The target was a bacterial HTH hxlR-type domain-containing protein.

Target sequence: MIKKEERNSIIEICPVRNVVSRFGNKWALLVILVLSEQGTVRFNELCRLIPDVSSRVLSGTLRTLEADGLIARKVYPVVPPKVEYRLTDIGSSLVPFIVQLTEWAQTNMKSIIKHRKKLEAKQME

Starting nanobody, numbered sequentially along its chain: EVQLLESGGGEVQPGGSLRLSCAASGFTISGYYMSWYRQAPGKQREWVSTITPFGNTEYAESVKGRFTISRDNAKNTLYLQMSSLRAEDTAVYYCARKSHKAFFRPGIDLDVWGQGTLVTVKP

All structures were computed models, and the binding outcomes were predicted from them rather than measured.

## Candidate 1: positions 32 and 101

Mutating the binder's Tyr32 to Arg and Lys101 to Asn greatly reduced predicted binding. In the starting design, which remained the parent, Tyr32 in CDR1 hydrogen-bonded to target Glu37, while Lys101 in CDR3 only grazed target Glu37 and Gln38. The candidate could not be placed reliably, leaving the cause unclear.

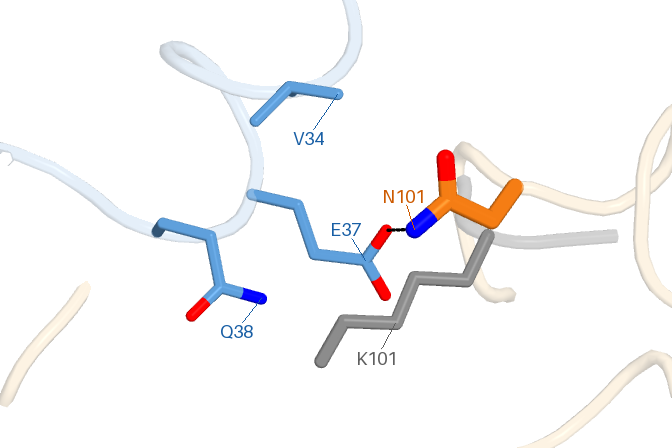
Lys101 to Asn, with the old side chain gray, the new one orange, and target Val34, Glu37 and Gln38 blue. In every panel, a dashed line is a polar contact in that particular model; some don't hold up in repeat predictions, and the text doesn't count them.

## Candidate 2: positions 52 and 54

Thr52 to Ile with Phe54 to Leu, both in CDR2, scored below the parent. Thr52 had hydrogen-bonded to target Gln100, and Phe54 had rested on target Pro96, Phe97 and Gln100. Losing threonine's hydroxyl may have mattered, but no dependable model of the complex emerged.

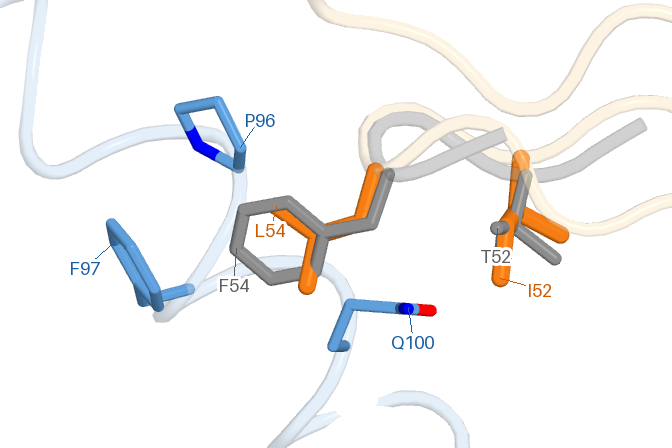
Thr52 to Ile and Phe54 to Leu, with target Pro96, Phe97 and Gln100.

## Candidate 3: positions 54 and 105

Phe54 to Leu with Arg105 to Tyr ranked far higher and became the parent. Arg105 in CDR3 had sat near target Arg48, a likely repulsion. Tyrosine instead lay against the target loop of Ile50, Pro51 and Asp52, hydrogen-bonding to Asp52.

The binder also shifted. Its Thr52, Asn56 and Leu54 backbone formed hydrogen bonds to target Glu103, while its Tyr32 lost the bond to Glu37 and its Tyr33 left target Val99 and Gln100. Neither mutation could be credited alone.

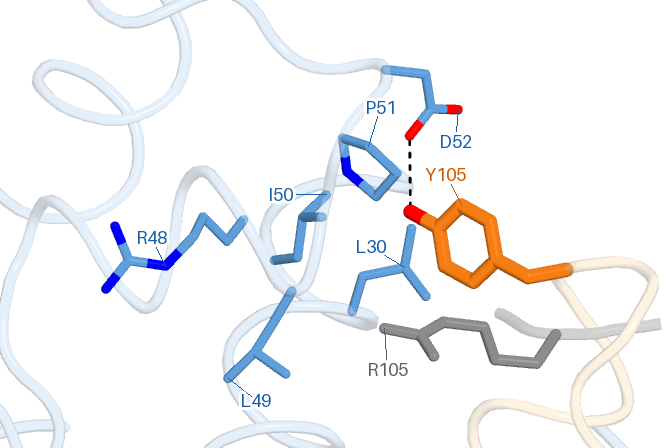
Arg105 to Tyr, with target Leu30 and Arg48 through Asp52.

## Candidate 4: positions 52 and 104

Thr52 to Asn and Phe104 to Ile were expected to reduce affinity sharply. Asn52 bonded to target Gln100 instead of Glu103, and binder Leu54 and Asn56 also lost their bonds to Glu103. Ile104 in CDR3 still touched target Leu30 and Leu33 but lacked the ring's reach to Thr102.

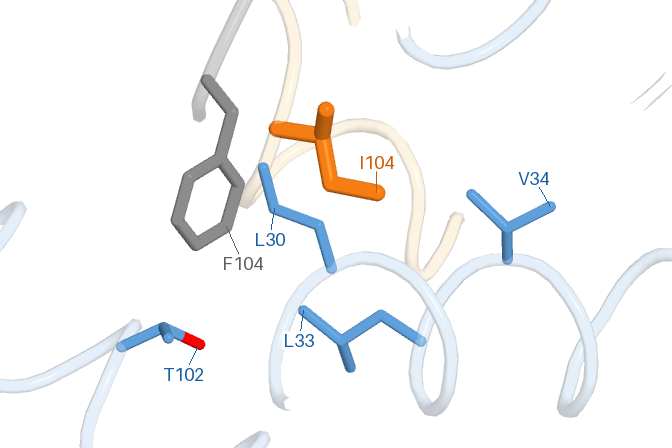
Phe104 to Ile, with target Leu30, Leu33, Val34 and Thr102.

## Candidate 5: positions 53 and 109

With Pro53 to Ala and Asp109 to Asn, the binder ranked lower. Position 53 exchanged packing against target Val99 for a backbone hydrogen bond to target Glu103, and position 109 had no lasting contact in either form. The contacts did not clearly explain the decline.

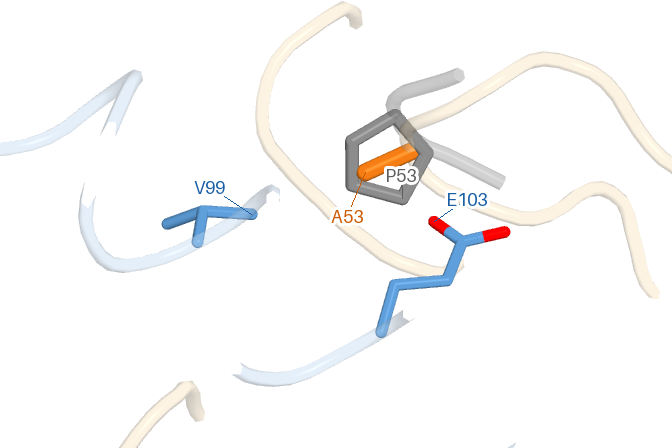
Pro53 to Ala, with target Val99 and Glu103.

## Candidate 6: positions 99 and 105

Ser99 to Thr plus Tyr105 to Phe scored far below the parent. Ser99 had hydrogen-bonded to target Glu37, and Tyr105 to target Asp52. An added methyl or a missing hydroxyl might have disturbed these bonds, but the modeled placement was too uncertain to tell.

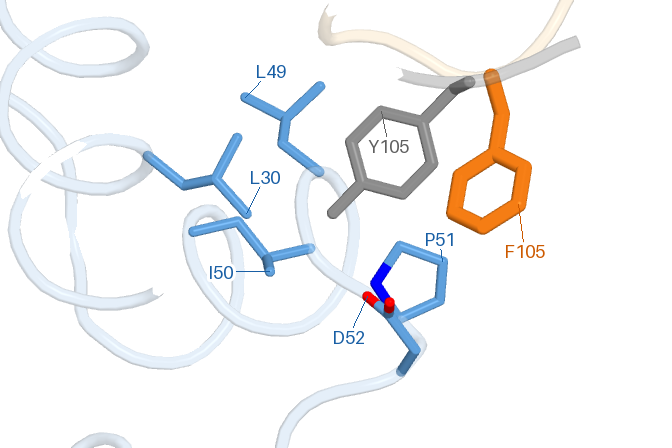
Tyr105 to Phe, with target Leu30 and Leu49 through Asp52.

## Candidate 7: positions 100 and 103

Changing His100 to Arg and Phe103 to Thr in CDR3 strongly reduced predicted binding. Both added hydrogen bonds, Arg100 to target Ser36 and Thr103 to target Gln106. However, position 100 stopped packing against target Glu37, and binder Phe104 lost target Thr102. A charge beside the target's nonpolar Leu33 and Val99 may also have been costly.

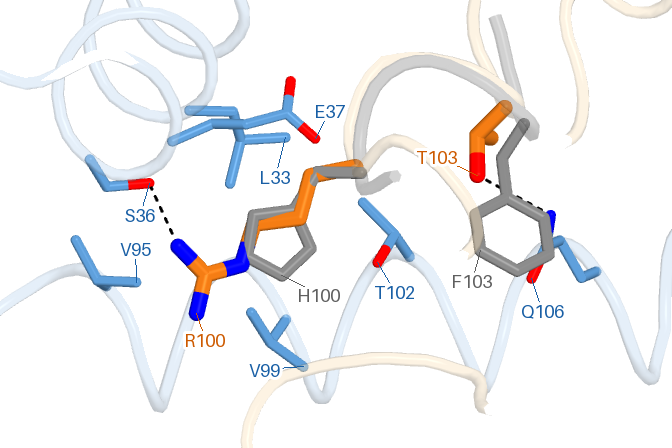
His100 to Arg and Phe103 to Thr, with target Leu33, Ser36, Glu37, Val99, Thr102 and Gln106.

## Candidate 8: positions 100 and 101

His100 to Leu and Lys101 to Leu were expected to enhance affinity, and both were carried forward. Leu100 retained contact with target Leu33 and Val99 and the backbone hydrogen bond to Glu37. Leu101 stayed on target Val34, giving up lysine's bond to the target's Leu49 backbone, and binder Tyr105 gained target Leu30. Leucines plausibly suited these hydrophobic helix surfaces better than polar side chains.

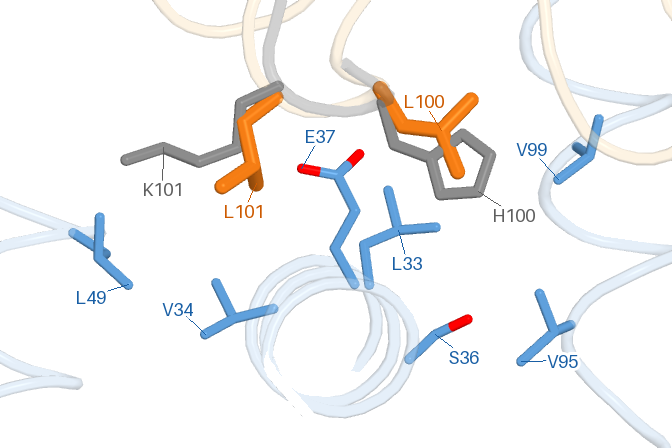
His100 to Leu and Lys101 to Leu, with target Leu33, Val34, Glu37, Leu49 and Val99.

## Candidate 9: positions 52 and 104

Thr52 to Lys with Phe104 to Trp ranked far lower than the new parent. Despite its complementary charge, Lys52 merely leaned on target Glu103, and the hydrogen bonds from binder positions 52 and 56 disappeared. Trp104 kept target Leu30 and Leu33 and hydrogen-bonded to Thr102, though its larger ring may have fitted less well.

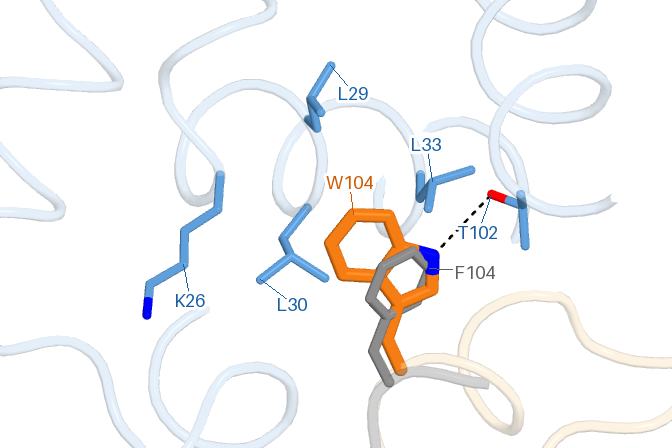
Phe104 to Trp, with target Lys26, Leu29, Leu30, Leu33 and Thr102.

## Candidate 10: positions 31 and 100

Gly31 to Leu and Leu100 to Val left predicted binding essentially unchanged, and the parent was kept. In CDR1, glycine had only brushed target Val99, whereas leucine packed against target Pro96. The shorter Val100 held target Leu33 but lost Val99, so a gain and a loss may have canceled.

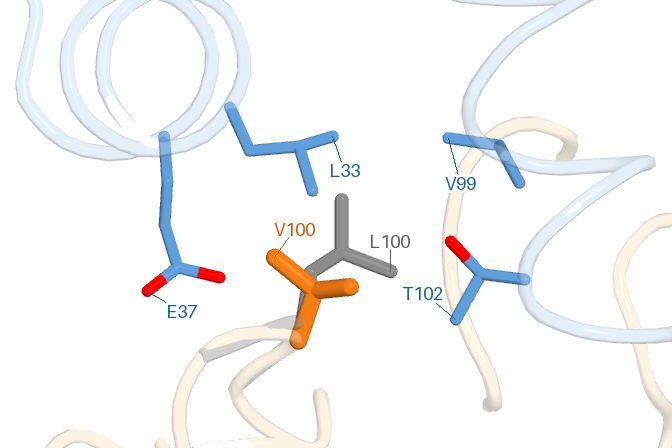
Leu100 to Val, with target Leu33, Glu37, Val99 and Thr102.

## Candidate 11: positions 101 and 104

The candidate carrying Leu101 to Asp and Phe104 to Thr scored far below the parent. The original side chains had covered target Val34, Leu30, Leu33 and Thr102. Small polar replacements probably matched this largely nonpolar patch poorly, although no trustworthy arrangement of the complex was found.

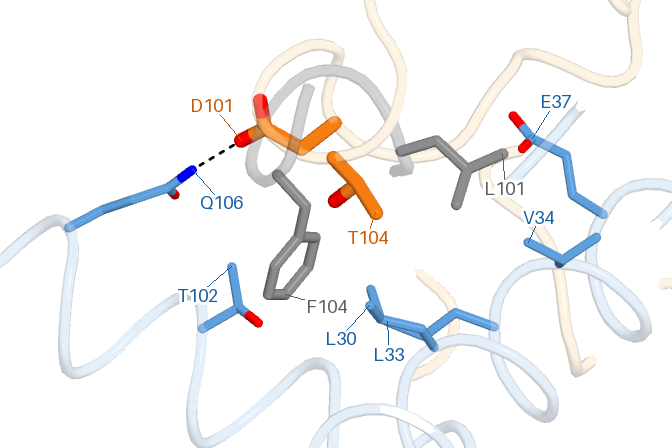
Leu101 to Asp and Phe104 to Thr, with target Leu30, Leu33, Val34 and Thr102.

## Candidate 12: positions 33 and 103

Tyr33 to Met with Phe103 to His ranked about level with the parent and was not retained. Met33 lost tyrosine's packing against target Glu103. Binder His103 preserved the contacts with target Thr102 and Gln106 and added a hydrogen bond to the latter, suggesting that this site could accept a polar ring.

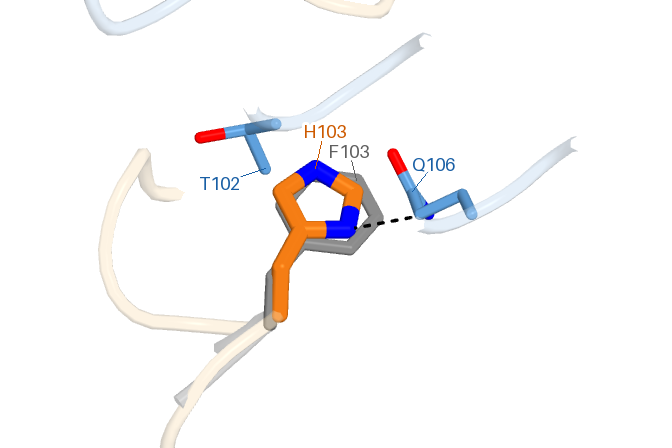
Phe103 to His, with target Thr102 and Gln106.

## Candidate 13: positions 100 and 101

Leu100 to Tyr and Leu101 to His were expected to reduce affinity substantially. Tyr100 kept leucine's contacts, while His101 moved from target Val34 to Leu49. Binder Ile108 and Leu110 also reached Leu49, but binder Leu54 and Asn56 lost their hydrogen bonds to target Glu103. The extra CDR3 contact may have come at CDR2's expense.

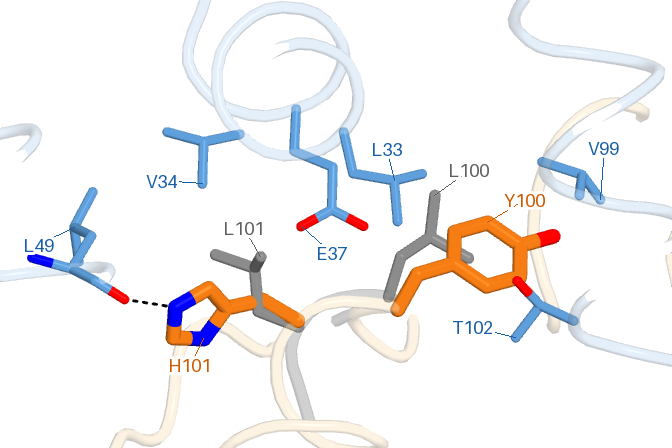
Leu100 to Tyr and Leu101 to His, with target Leu33, Val34, Glu37, Leu49 and Val99.

## Candidate 14: positions 52 and 103

After mutation of Thr52 to Ala and Phe103 to Ile, predicted binding was reduced. Ile103 still lay against target Thr102 and Gln106. Ala52, lacking a hydroxyl, scarcely reached target Glu103, and binder Asn56 lost its bond there too. The contacts pointed toward position 52 without isolating it.

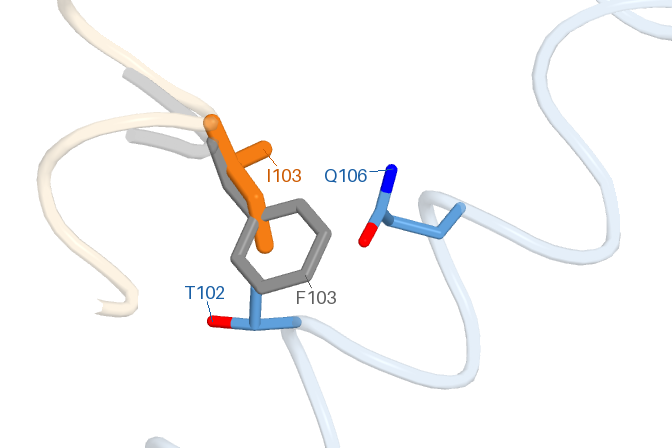
Phe103 to Ile, with target Thr102 and Gln106.

## Candidate 15: positions 31 and 56

Gly31 to Leu with Asn56 to Arg scored above the parent and replaced it. Leu31 laid a hydrophobic side chain on target Val95 and Pro96, where glycine had none to offer. The longer Arg56 hydrogen-bonded to target Thr107 instead of Glu103, and binder Leu101 gained target Leu49. Asn56's bond, lost in several lower-ranked candidates, was therefore apparently replaceable.

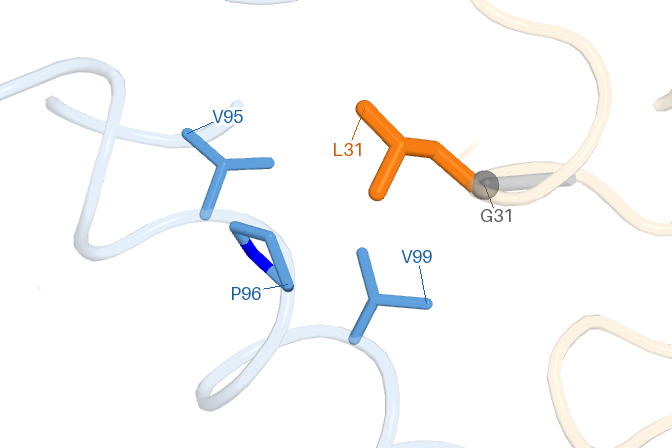
Gly31 to Leu, with target Val95, Pro96 and Val99.

## Candidate 16: positions 97 and 104

Arg97 to Lys plus Phe104 to Met ranked far lower. Arg97 had only skimmed target Glu37, and lysine made no persistent contact. Met104 kept target Leu30 but lost Leu33 and Thr102, while binder Leu31 and Leu101 lost some packing. A flexible chain probably could not span these helices as the ring had.

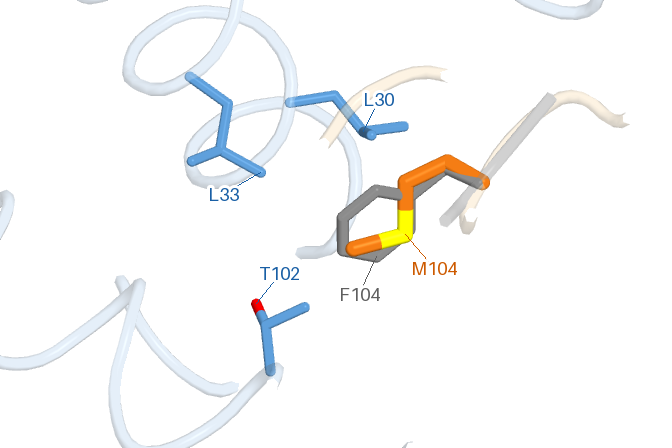
Phe104 to Met, with target Leu30, Leu33 and Thr102.

## Candidate 17: positions 53 and 56

With Pro53 to Ala and Arg56 to Ser, predicted binding was about unchanged, so the parent stayed. Ala53 again traded target Val99 for a backbone bond to Glu103. Ser56 lost the bond to target Thr107, while binder Tyr32 regained its bond to target Glu37, possibly compensating.

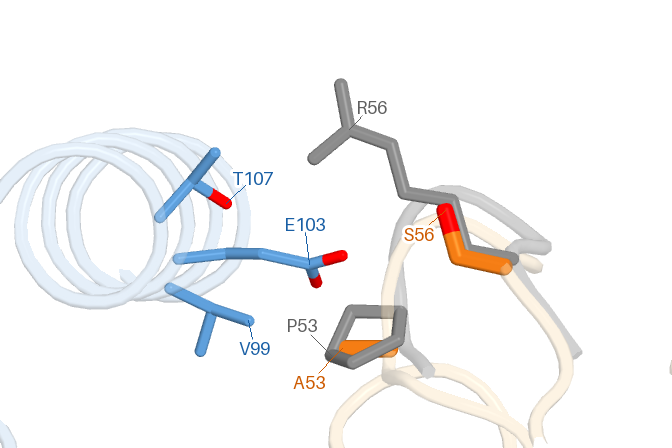
Pro53 to Ala and Arg56 to Ser, with target Val99, Glu103 and Thr107.

## What the predictions favored

Candidate 15 ranked highest overall, far above the start. It carried Gly31 to Leu, Phe54 to Leu, Asn56 to Arg, His100 to Leu, Lys101 to Leu and Arg105 to Tyr, and its interface was modeled with confidence.

Final sequence: EVQLLESGGGEVQPGGSLRLSCAASGFTISLYYMSWYRQAPGKQREWVSTITPLGRTEYAESVKGRFTISRDNAKNTLYLQMSSLRAEDTAVYYCARKSLLAFFYPGIDLDVWGQGTLVTVKP

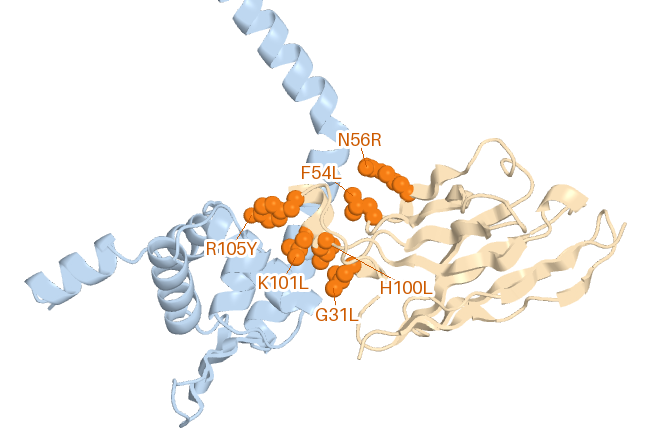
The final complex, with the target pale blue, the binder pale orange and the mutated side chains as orange spheres.

Because mutations came in pairs, preferences at single positions remained inferences. The predictions favored a hydrophobic CDR3: aliphatic residues at 100 and 101 against target Val99, Val34 and Leu49, and phenylalanine at 104 across target Leu30, Leu33 and Thr102. Tyrosine at 105 supplied both packing and a hydrogen bond to the target loop around Asp52. Binder position 103 fared best with a ring, either phenylalanine or histidine.

Around this core, the models favored the binder's Leu31 on target Val95 and Pro96, its Ser99 bonding to target Glu37, and its Thr52 and Leu54 backbone bonding to target Glu103. Position 56 accepted several polar residues. The predictions disfavored pairs that replaced Thr52 or Phe104, put arginine or tyrosine at 100, or put aspartate or histidine at 101, and they argued against a positive charge beside target Arg48.